Substitutions in a nanobody against a bacterial DUF2283 domain-containing protein

Target, the DUF2283 domain-containing protein: MIYDHEANIICLEVAKGKIHNAKEFGNFIIHISKAGKPILIEILDGSKFIGQMDKVKKIKKFSEEIATAS

Starting nanobody, numbered sequentially along the chain: QVQLQESGGGLVQAGGSLRLSCAASGTNVRYRIMGWYRQAPGKERELVASITPFDSTDYADSVKGRFTISRDNAKNTVYLQMNSLKPEDTAVYYCAVDSPYALLRSGQYAYWGQGTQVTVSS

In silico complex, binder last:
């Protein structure tokens, strides 16, 4: 997990792979593979979520749902 | 605000090499997805290479084995080393933060440079 203090963005790597596209849902930008697999997640206004980083598993599962919803 | 300034473009013969630089300010390249995109006349802008904060890299199939993206975190600069250049590599090359290709609503967090012209003569 990485936090960009200037942009207030959290960056999470949730899988290995090539980023082909991205989907935006609320504060979440889900970077996905060609097959629709989430690779990397950016969370806007990240300071609101910084104290909840132990919930990474939930964030990953949520991003998979967004990636498949097309 | 975020500013990206590309440099290193120019005219080069086929088979030659160029190294593009993207100096960033207002953001830290080590924490963001950084990419090089290009746009040839009459074509859409396409991803050339990208690097994530986790050092994962990706390349367009047309440039694999010839181009290398890297960054120098101390200089807050991203590079594109272009080897074995071909006339079809002729384009304006843009440095970008994030993946603006797919994200209209995230444009306030995605930024482009002004571009640098690369011309590869046969």
């Amino acid at each position: 997990m990485i936090y960009d203090h200037e942009a207030n963005i959290i960056c999470l790597e949730v899988a290995k792979g090539k980023i082909h596209n991205a989907k935006e849902f609320g504060n979440f930008i889900i970077h996905i593979s060609k097959a629709g697999k989430p690779i990397l997640i950016e969370i806007l206004d990240g300071s609101k979520f910084i104290g909840q980083m132990d919930k990474v598993k939930k964030i990953k599962k949520f991003s998979e749902e967004i990636a498949t919803a097309s | 605000q975020v500013q990206l300034q590309e440099s290193g473009g120019g005219l080069v013969q086929a088979g030659g090499s160029l190294r593009l630089s993207c100096a960033a300010s207002g953001t830290n390249v080590r924490y963001r997805i950084m990419g090089w995109y290009r746009q040839a006349p009459g074509k859409e802008r396409e991803l050339v290479a990208s690097i994530t904060p986790f050092d994962s890299t990706d390349y367009a199939d047309s440039v694999k084995g010839r181009f290398t993206i890297s960054r120098d975190n101390a200089k807050n600069t991203v590079y594109l080393q272009m080897n074995s250049l071909k006339p079809e590599d002729t384009a304006v090359y843009y440095c970008a933060v994030d993946s603006p290709y797919a994200l209209l609503r995230s444009g306030q967090y995605a930024y482009w440079g002004q571009g640098t012209q690369v011309t590869v003569s046969s």

All structures and effects here are computed, not measured by experiment.

The first round puts tryptophan in place of Tyr31 in the binder's CDR1, which is predicted to disfavor complex formation. The tyrosine rests against target Ile2 and Asp4, whereas the variant cannot be placed reliably on the target. The larger indole may not fit.

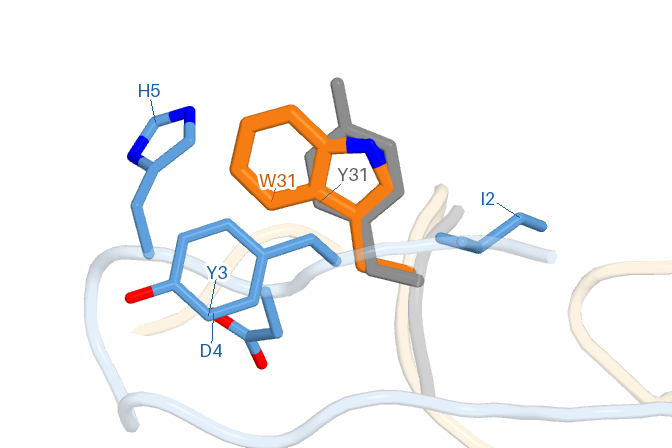
Tryptophan in place of Tyr31 near target Ile2 and Asp4, with the old side chain gray, the new one orange and target residues blue. The close-ups each come from a single predicted structure, whose polar contacts are dashed; the description keeps to bonds found in a majority of the models.

Next come lysine in place of Arg32, phenylalanine in place of Ile33 and of Asp58, and valine in place of Ser106. I'd call the set a predicted loser for binding. In the incumbent, the best design so far, Arg32 forms a salt bridge with target Glu42, Ile33 meets target His31 and Leu40, and Asp58 lies against target Lys18. No dependable pose remains, and no single substitution can be blamed.

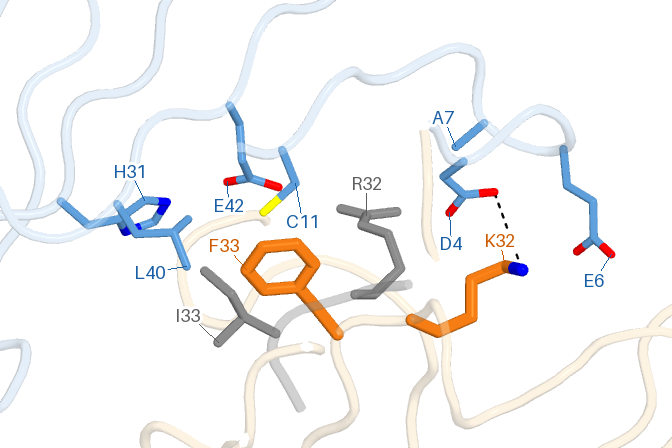
Lysine in place of Arg32 and phenylalanine in place of Ile33, with target Asp4, His31, Leu40 and Glu42.

As far as binding goes, threonine in place of Ile33, asparagine in place of Pro53, tyrosine in place of Phe54 and glycine in place of Ala102 are together predicted to be detrimental. In CDR2, Pro53 touches target Cys11, and Phe54 covers target Ile2, Cys11, Leu12, Glu13 and Leu40. The variant's placement is uncertain, perhaps because several nonpolar side chains become smaller or more polar at once.

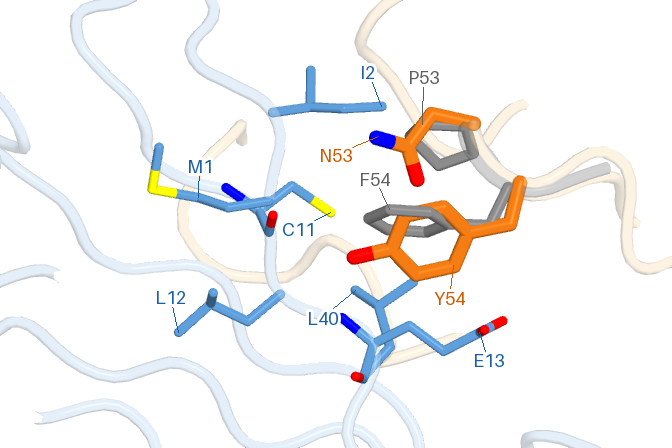
Asparagine in place of Pro53 and tyrosine in place of Phe54, overlaid on the earlier pose near target Ile2, Cys11 and Leu40.

Histidine in place of Thr27 in CDR1 likely leaves modelled complex formation unaffected. A backbone hydrogen bond to target Glu6 disappears, while binder Arg105 gains a salt bridge with target Glu24. The two may offset each other, and the incumbent stays.

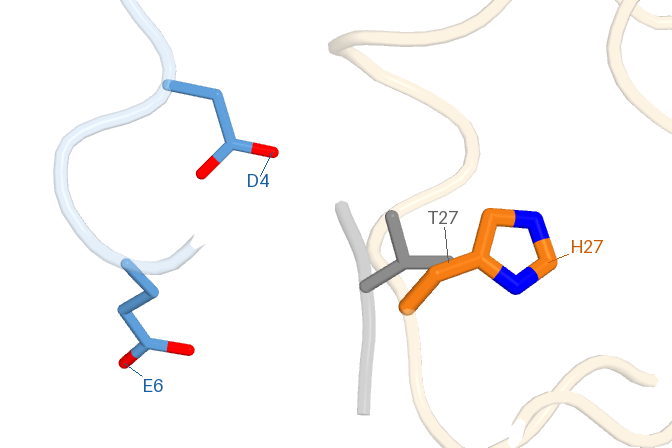
Histidine in place of Thr27, with target Asp4 and Glu6.

I'd call asparagine in place of Tyr109 in CDR3 neutral for predicted binding. The tyrosine's contact with target Leu44 goes, as does that of binder Pro53 with target Cys11. Both seem dispensable in this pose, but the substitution is not kept.

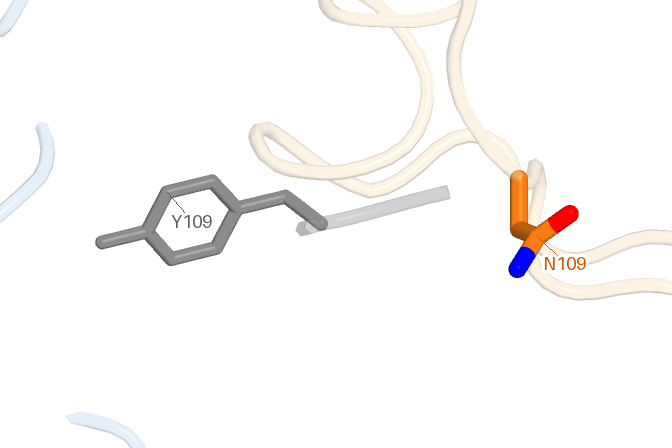
Asparagine in place of Tyr109, with the old binder overlaid on the new pose and no target residue close enough to draw.

Aspartate in place of Thr27, histidine in place of Arg32, leucine in place of Ser106 and proline in place of Tyr109 are jointly predicted to be detrimental to binding. The model finds no convincing complex. Histidine is shorter than arginine and mostly uncharged, so it would replace the bridge to target Glu42 poorly, though this round cannot isolate that effect.

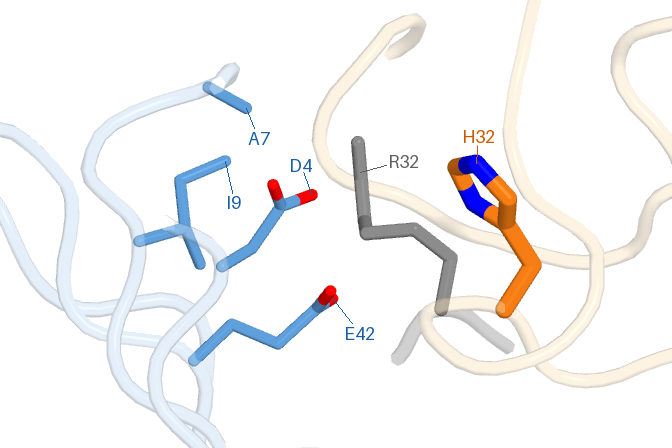
Histidine in place of Arg32, with target Asp4 and Glu42.

Asparagine in place of Ser106 in CDR3 is expected to leave complex formation unaffected. The serine only grazes target Glu24, and the asparagine holds no lasting contact. Binder Tyr101 gains contacts with target His20 and Asn21, and binder Arg105 with target Glu24, but not to any clear benefit. The incumbent stays.

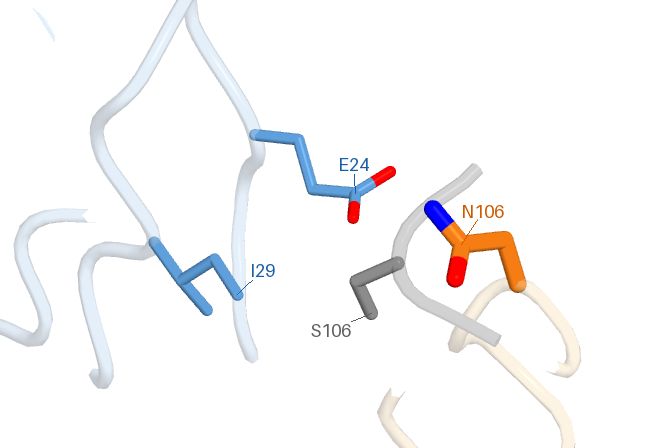
Asparagine in place of Ser106, with target Glu24 and Ile29.

The next round combines glutamate in place of Tyr31, leucine in place of Asp58, glutamine in place of Asp98 and leucine in place of Tyr109. I'd call it a heavy loser for predicted binding, with no trustworthy pose. Removing Asp98's charge near target Glu42 might help, but Glu31 trades a ring for a negative charge beside target Asp4. That repulsion is one possible cause among several.

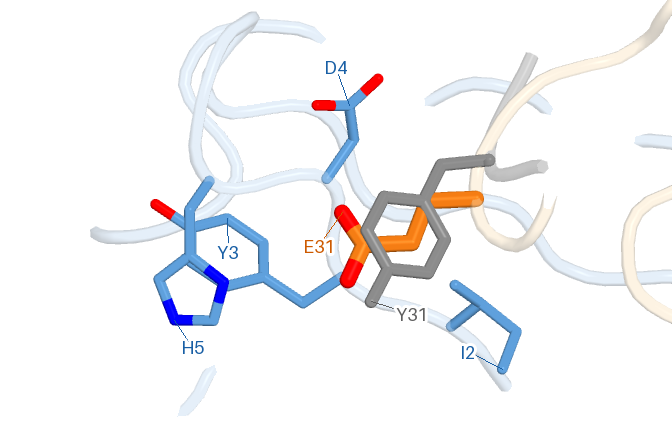
Glutamate in place of Tyr31, with target Ile2 and Asp4.

For binding the target, arginine in place of Pro53, leucine in place of Phe54, asparagine in place of Ser56 and valine in place of Asp98 are computed to be detrimental as a group. Again the binder finds no settled position. A long charged residue by target Cys11 and the loss of the neighboring ring could both disturb CDR2's packing.

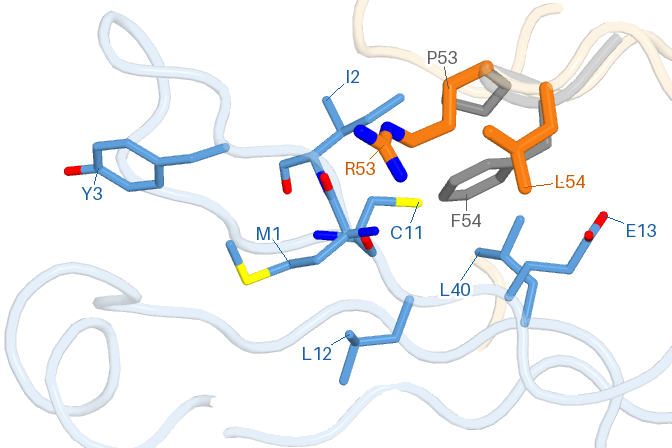
Arginine in place of Pro53 and leucine in place of Phe54, overlaid on the earlier pose near target Ile2, Cys11 and Leu40.

Phenylalanine in place of Tyr31 is predicted to favor complex formation. The ring still rests on target Ile2 and Asp4, but the pose shifts. Binder Pro100 now meets target Ile9 and Glu42, and binder Tyr101 hydrogen-bonds to the backbone of target Ala7, while binder Pro53 and Tyr109 leave target Cys11 and Leu44. Given the tryptophan result, this site seems to prefer a compact nonpolar ring. The variant becomes the incumbent.

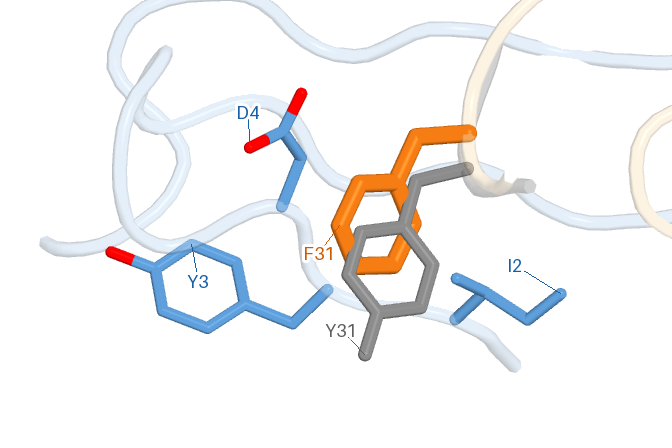
Phenylalanine in place of Tyr31, with target Ile2, Tyr3 and Asp4.

I'd call glutamate in place of Tyr101 in CDR3 a predicted winner for binding, and it is carried forward. The tyrosine hydrogen-bonds to the backbone of target Ala7, Asn8 and Asp45 and lies against target Ala7, Ile9 and Leu44. Glutamate keeps only the Ala7 contact. Binder Pro53 returns to target Cys11 and binder Asp98 no longer sits near target Glu42, but the contacts do not fully explain the gain.

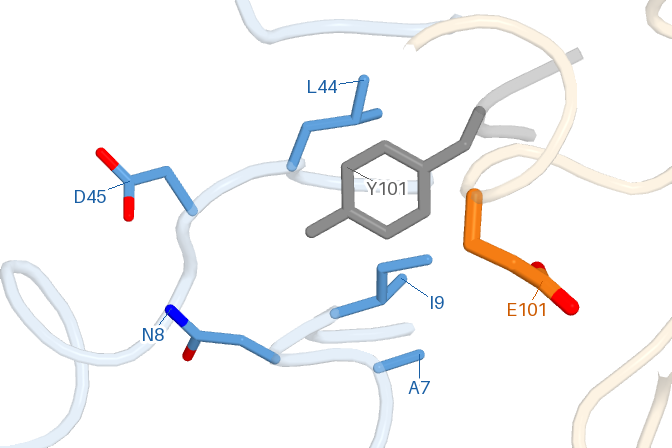
Glutamate in place of Tyr101, with target Ala7, Ile9 and Leu44.

As far as binding goes, asparagine in place of Arg32 is predicted to be detrimental. The arginine now forms its salt bridge with target Asp4, and the short, neutral asparagine makes no stable contact. Binder Glu101 also ends up near that aspartate, so attraction appears to give way to repulsion.

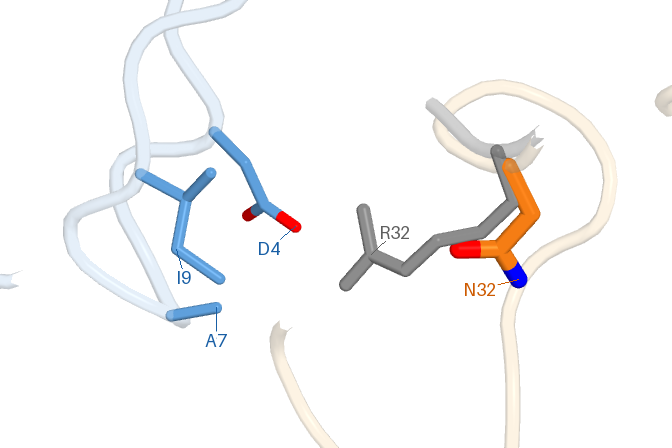
Asparagine in place of Arg32, with target Asp4, Ala7 and Ile9.

Proline in place of Phe54 is expected to disfavor complex formation strongly. The phenyl ring spans target Met1, Ile2, Cys11, Leu12, Glu13 and Leu40, and without it no credible pose is found. Proline cannot cover that surface and may also distort CDR2.

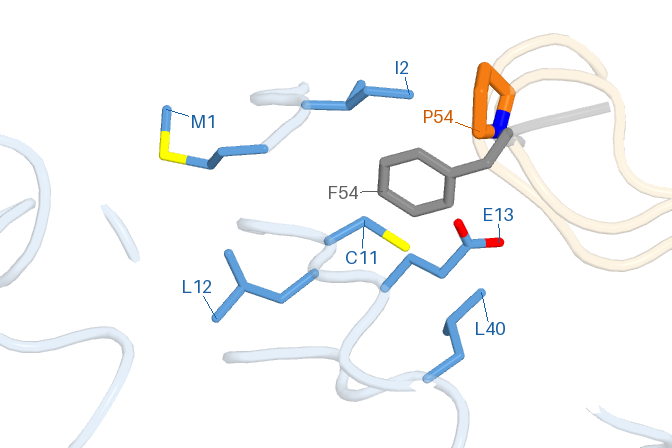
Proline in place of Phe54, overlaid on the earlier pose near target Ile2, Cys11 and Leu40.

I'd call phenylalanine in place of Leu103 in CDR3 a loser for predicted binding. The ring keeps leucine's contact with target Ile29 and adds target Glu24. However, binder Pro53 leaves target Cys11, binder Glu101 leaves target Ala7, and binder Tyr109 loses a hydrogen bond to target Glu42. The extra bulk may unsettle the wider fit.

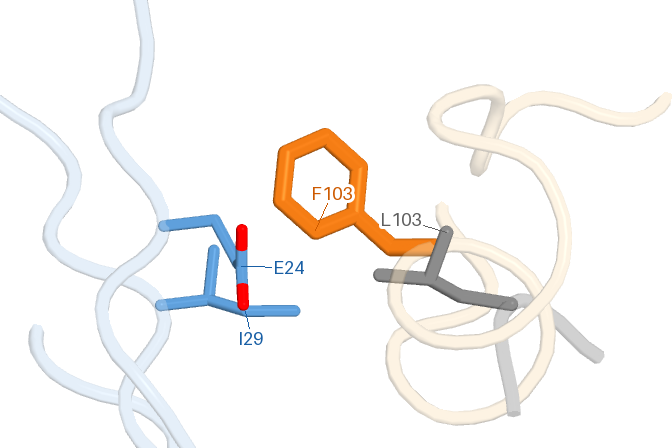
Phenylalanine in place of Leu103, with target Glu24 and Ile29.

For binding, tyrosine in place of Ile33 in CDR1 is computed to be detrimental. It retains the contact with target His31 and reaches target Ile19, and binder Pro53 gains target Leu40. But binder Asp58 loses a salt bridge with target Lys18, which may outweigh the added packing.

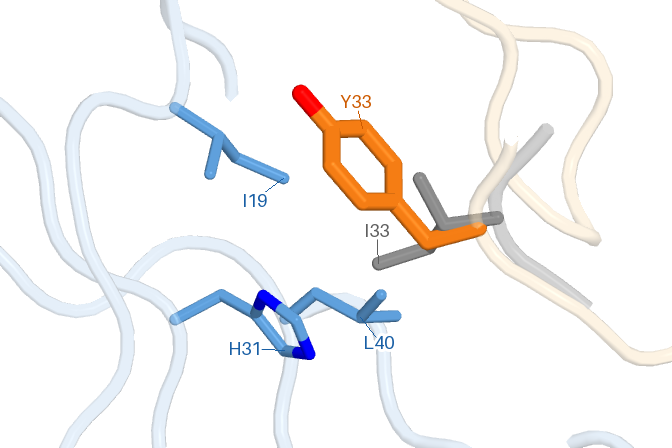
Tyrosine in place of Ile33, with target Ile19, His31 and Leu40.

Glycine in place of Pro100 in CDR3 is predicted to disfavor complex formation strongly. Proline sits against target Ile9 and Glu42, whereas glycine only brushes target Leu44. The pose moves, and although binder Arg32 bridges to target Glu42, binder Glu101, Leu104 and Tyr109 lose target Ala7, Leu44 and Ile29, respectively. Proline probably supplies both packing and loop rigidity.

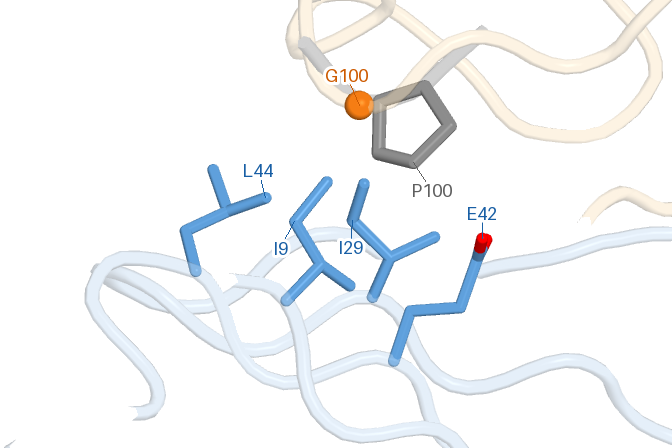
Glycine in place of Pro100, with target Ile9, Glu42 and Leu44.

Another round brings valine in place of Met34, tyrosine in place of Phe54, glutamine in place of Asp58 and aspartate in place of Tyr109. I'd call the combination a predicted winner for binding, and it becomes the incumbent. Tyr54 keeps most of the ring's packing and adds hydrogen bonds to the backbone of target Met1, Ile2 and Cys11. Gln58 stays against target Lys18, trading the salt bridge for a hydrogen bond to the backbone of target Ile19, and binder Tyr59 bonds to target Lys18 through its own backbone. Asp109 gives up contacts with target Ile29, His31 and Glu42, and position 34 has no lasting contact either way. The new hydrogen bonds may explain the gain, but no substitution is isolated, and Tyr54 also appeared in an earlier losing set.

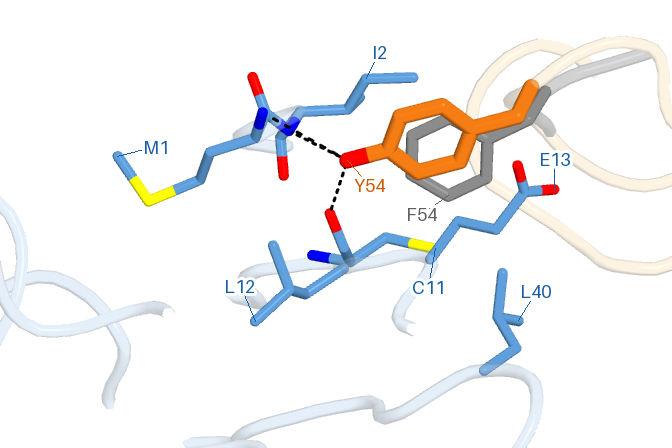
Tyrosine in place of Phe54, with target Met1, Ile2, Cys11 and Leu40.

The best design carries Phe31, Val34, Tyr54, Gln58, Glu101 and Asp109. It is predicted to bind far better than the start, with moderate confidence in the modelled interface.

Final nanobody: QVQLQESGGGLVQAGGSLRLSCAASGTNVRFRIVGWYRQAPGKERELVASITPYDSTQYADSVKGRFTISRDNAKNTVYLQMNSLKPEDTAVYYCAVDSPEALLRSGQDAYWGQGTQVTVSS

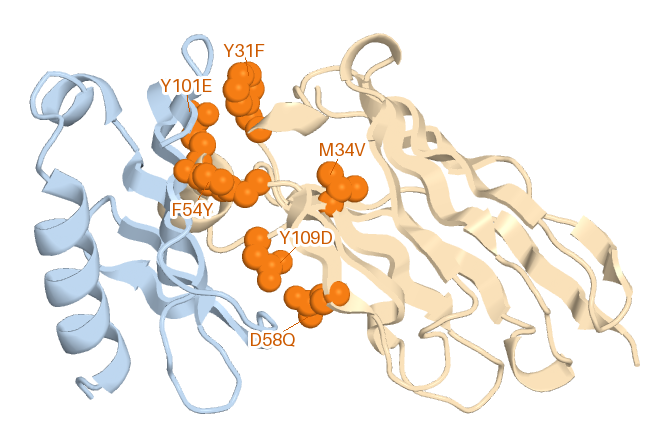
The final complex, with the target pale blue, the binder pale orange and side chains that differ from the start as orange spheres.

For this target, the predictions favor an aromatic ring at binder position 54, over the strand residues Ile2, Cys11 and Leu40 of the target, and a rigid proline at 100 against target Ile9, Glu42 and Leu44. They favor phenylalanine at 31 on target Ile2 and Asp4, with a long, positive side chain at 32 to pair with Asp4. Aliphatic residues suit position 33, by target His31 and Leu40, and position 103, by target Ile29. Glutamate is preferred to tyrosine at 101 for unclear reasons, and a polar residue at 58 fits beside target Lys18. Positions 27, 106 and 109 appear more forgiving. The predictions argue against tryptophan at 31, asparagine at 32, bulky rings at 33 or 103, proline at 54 and glycine at 100.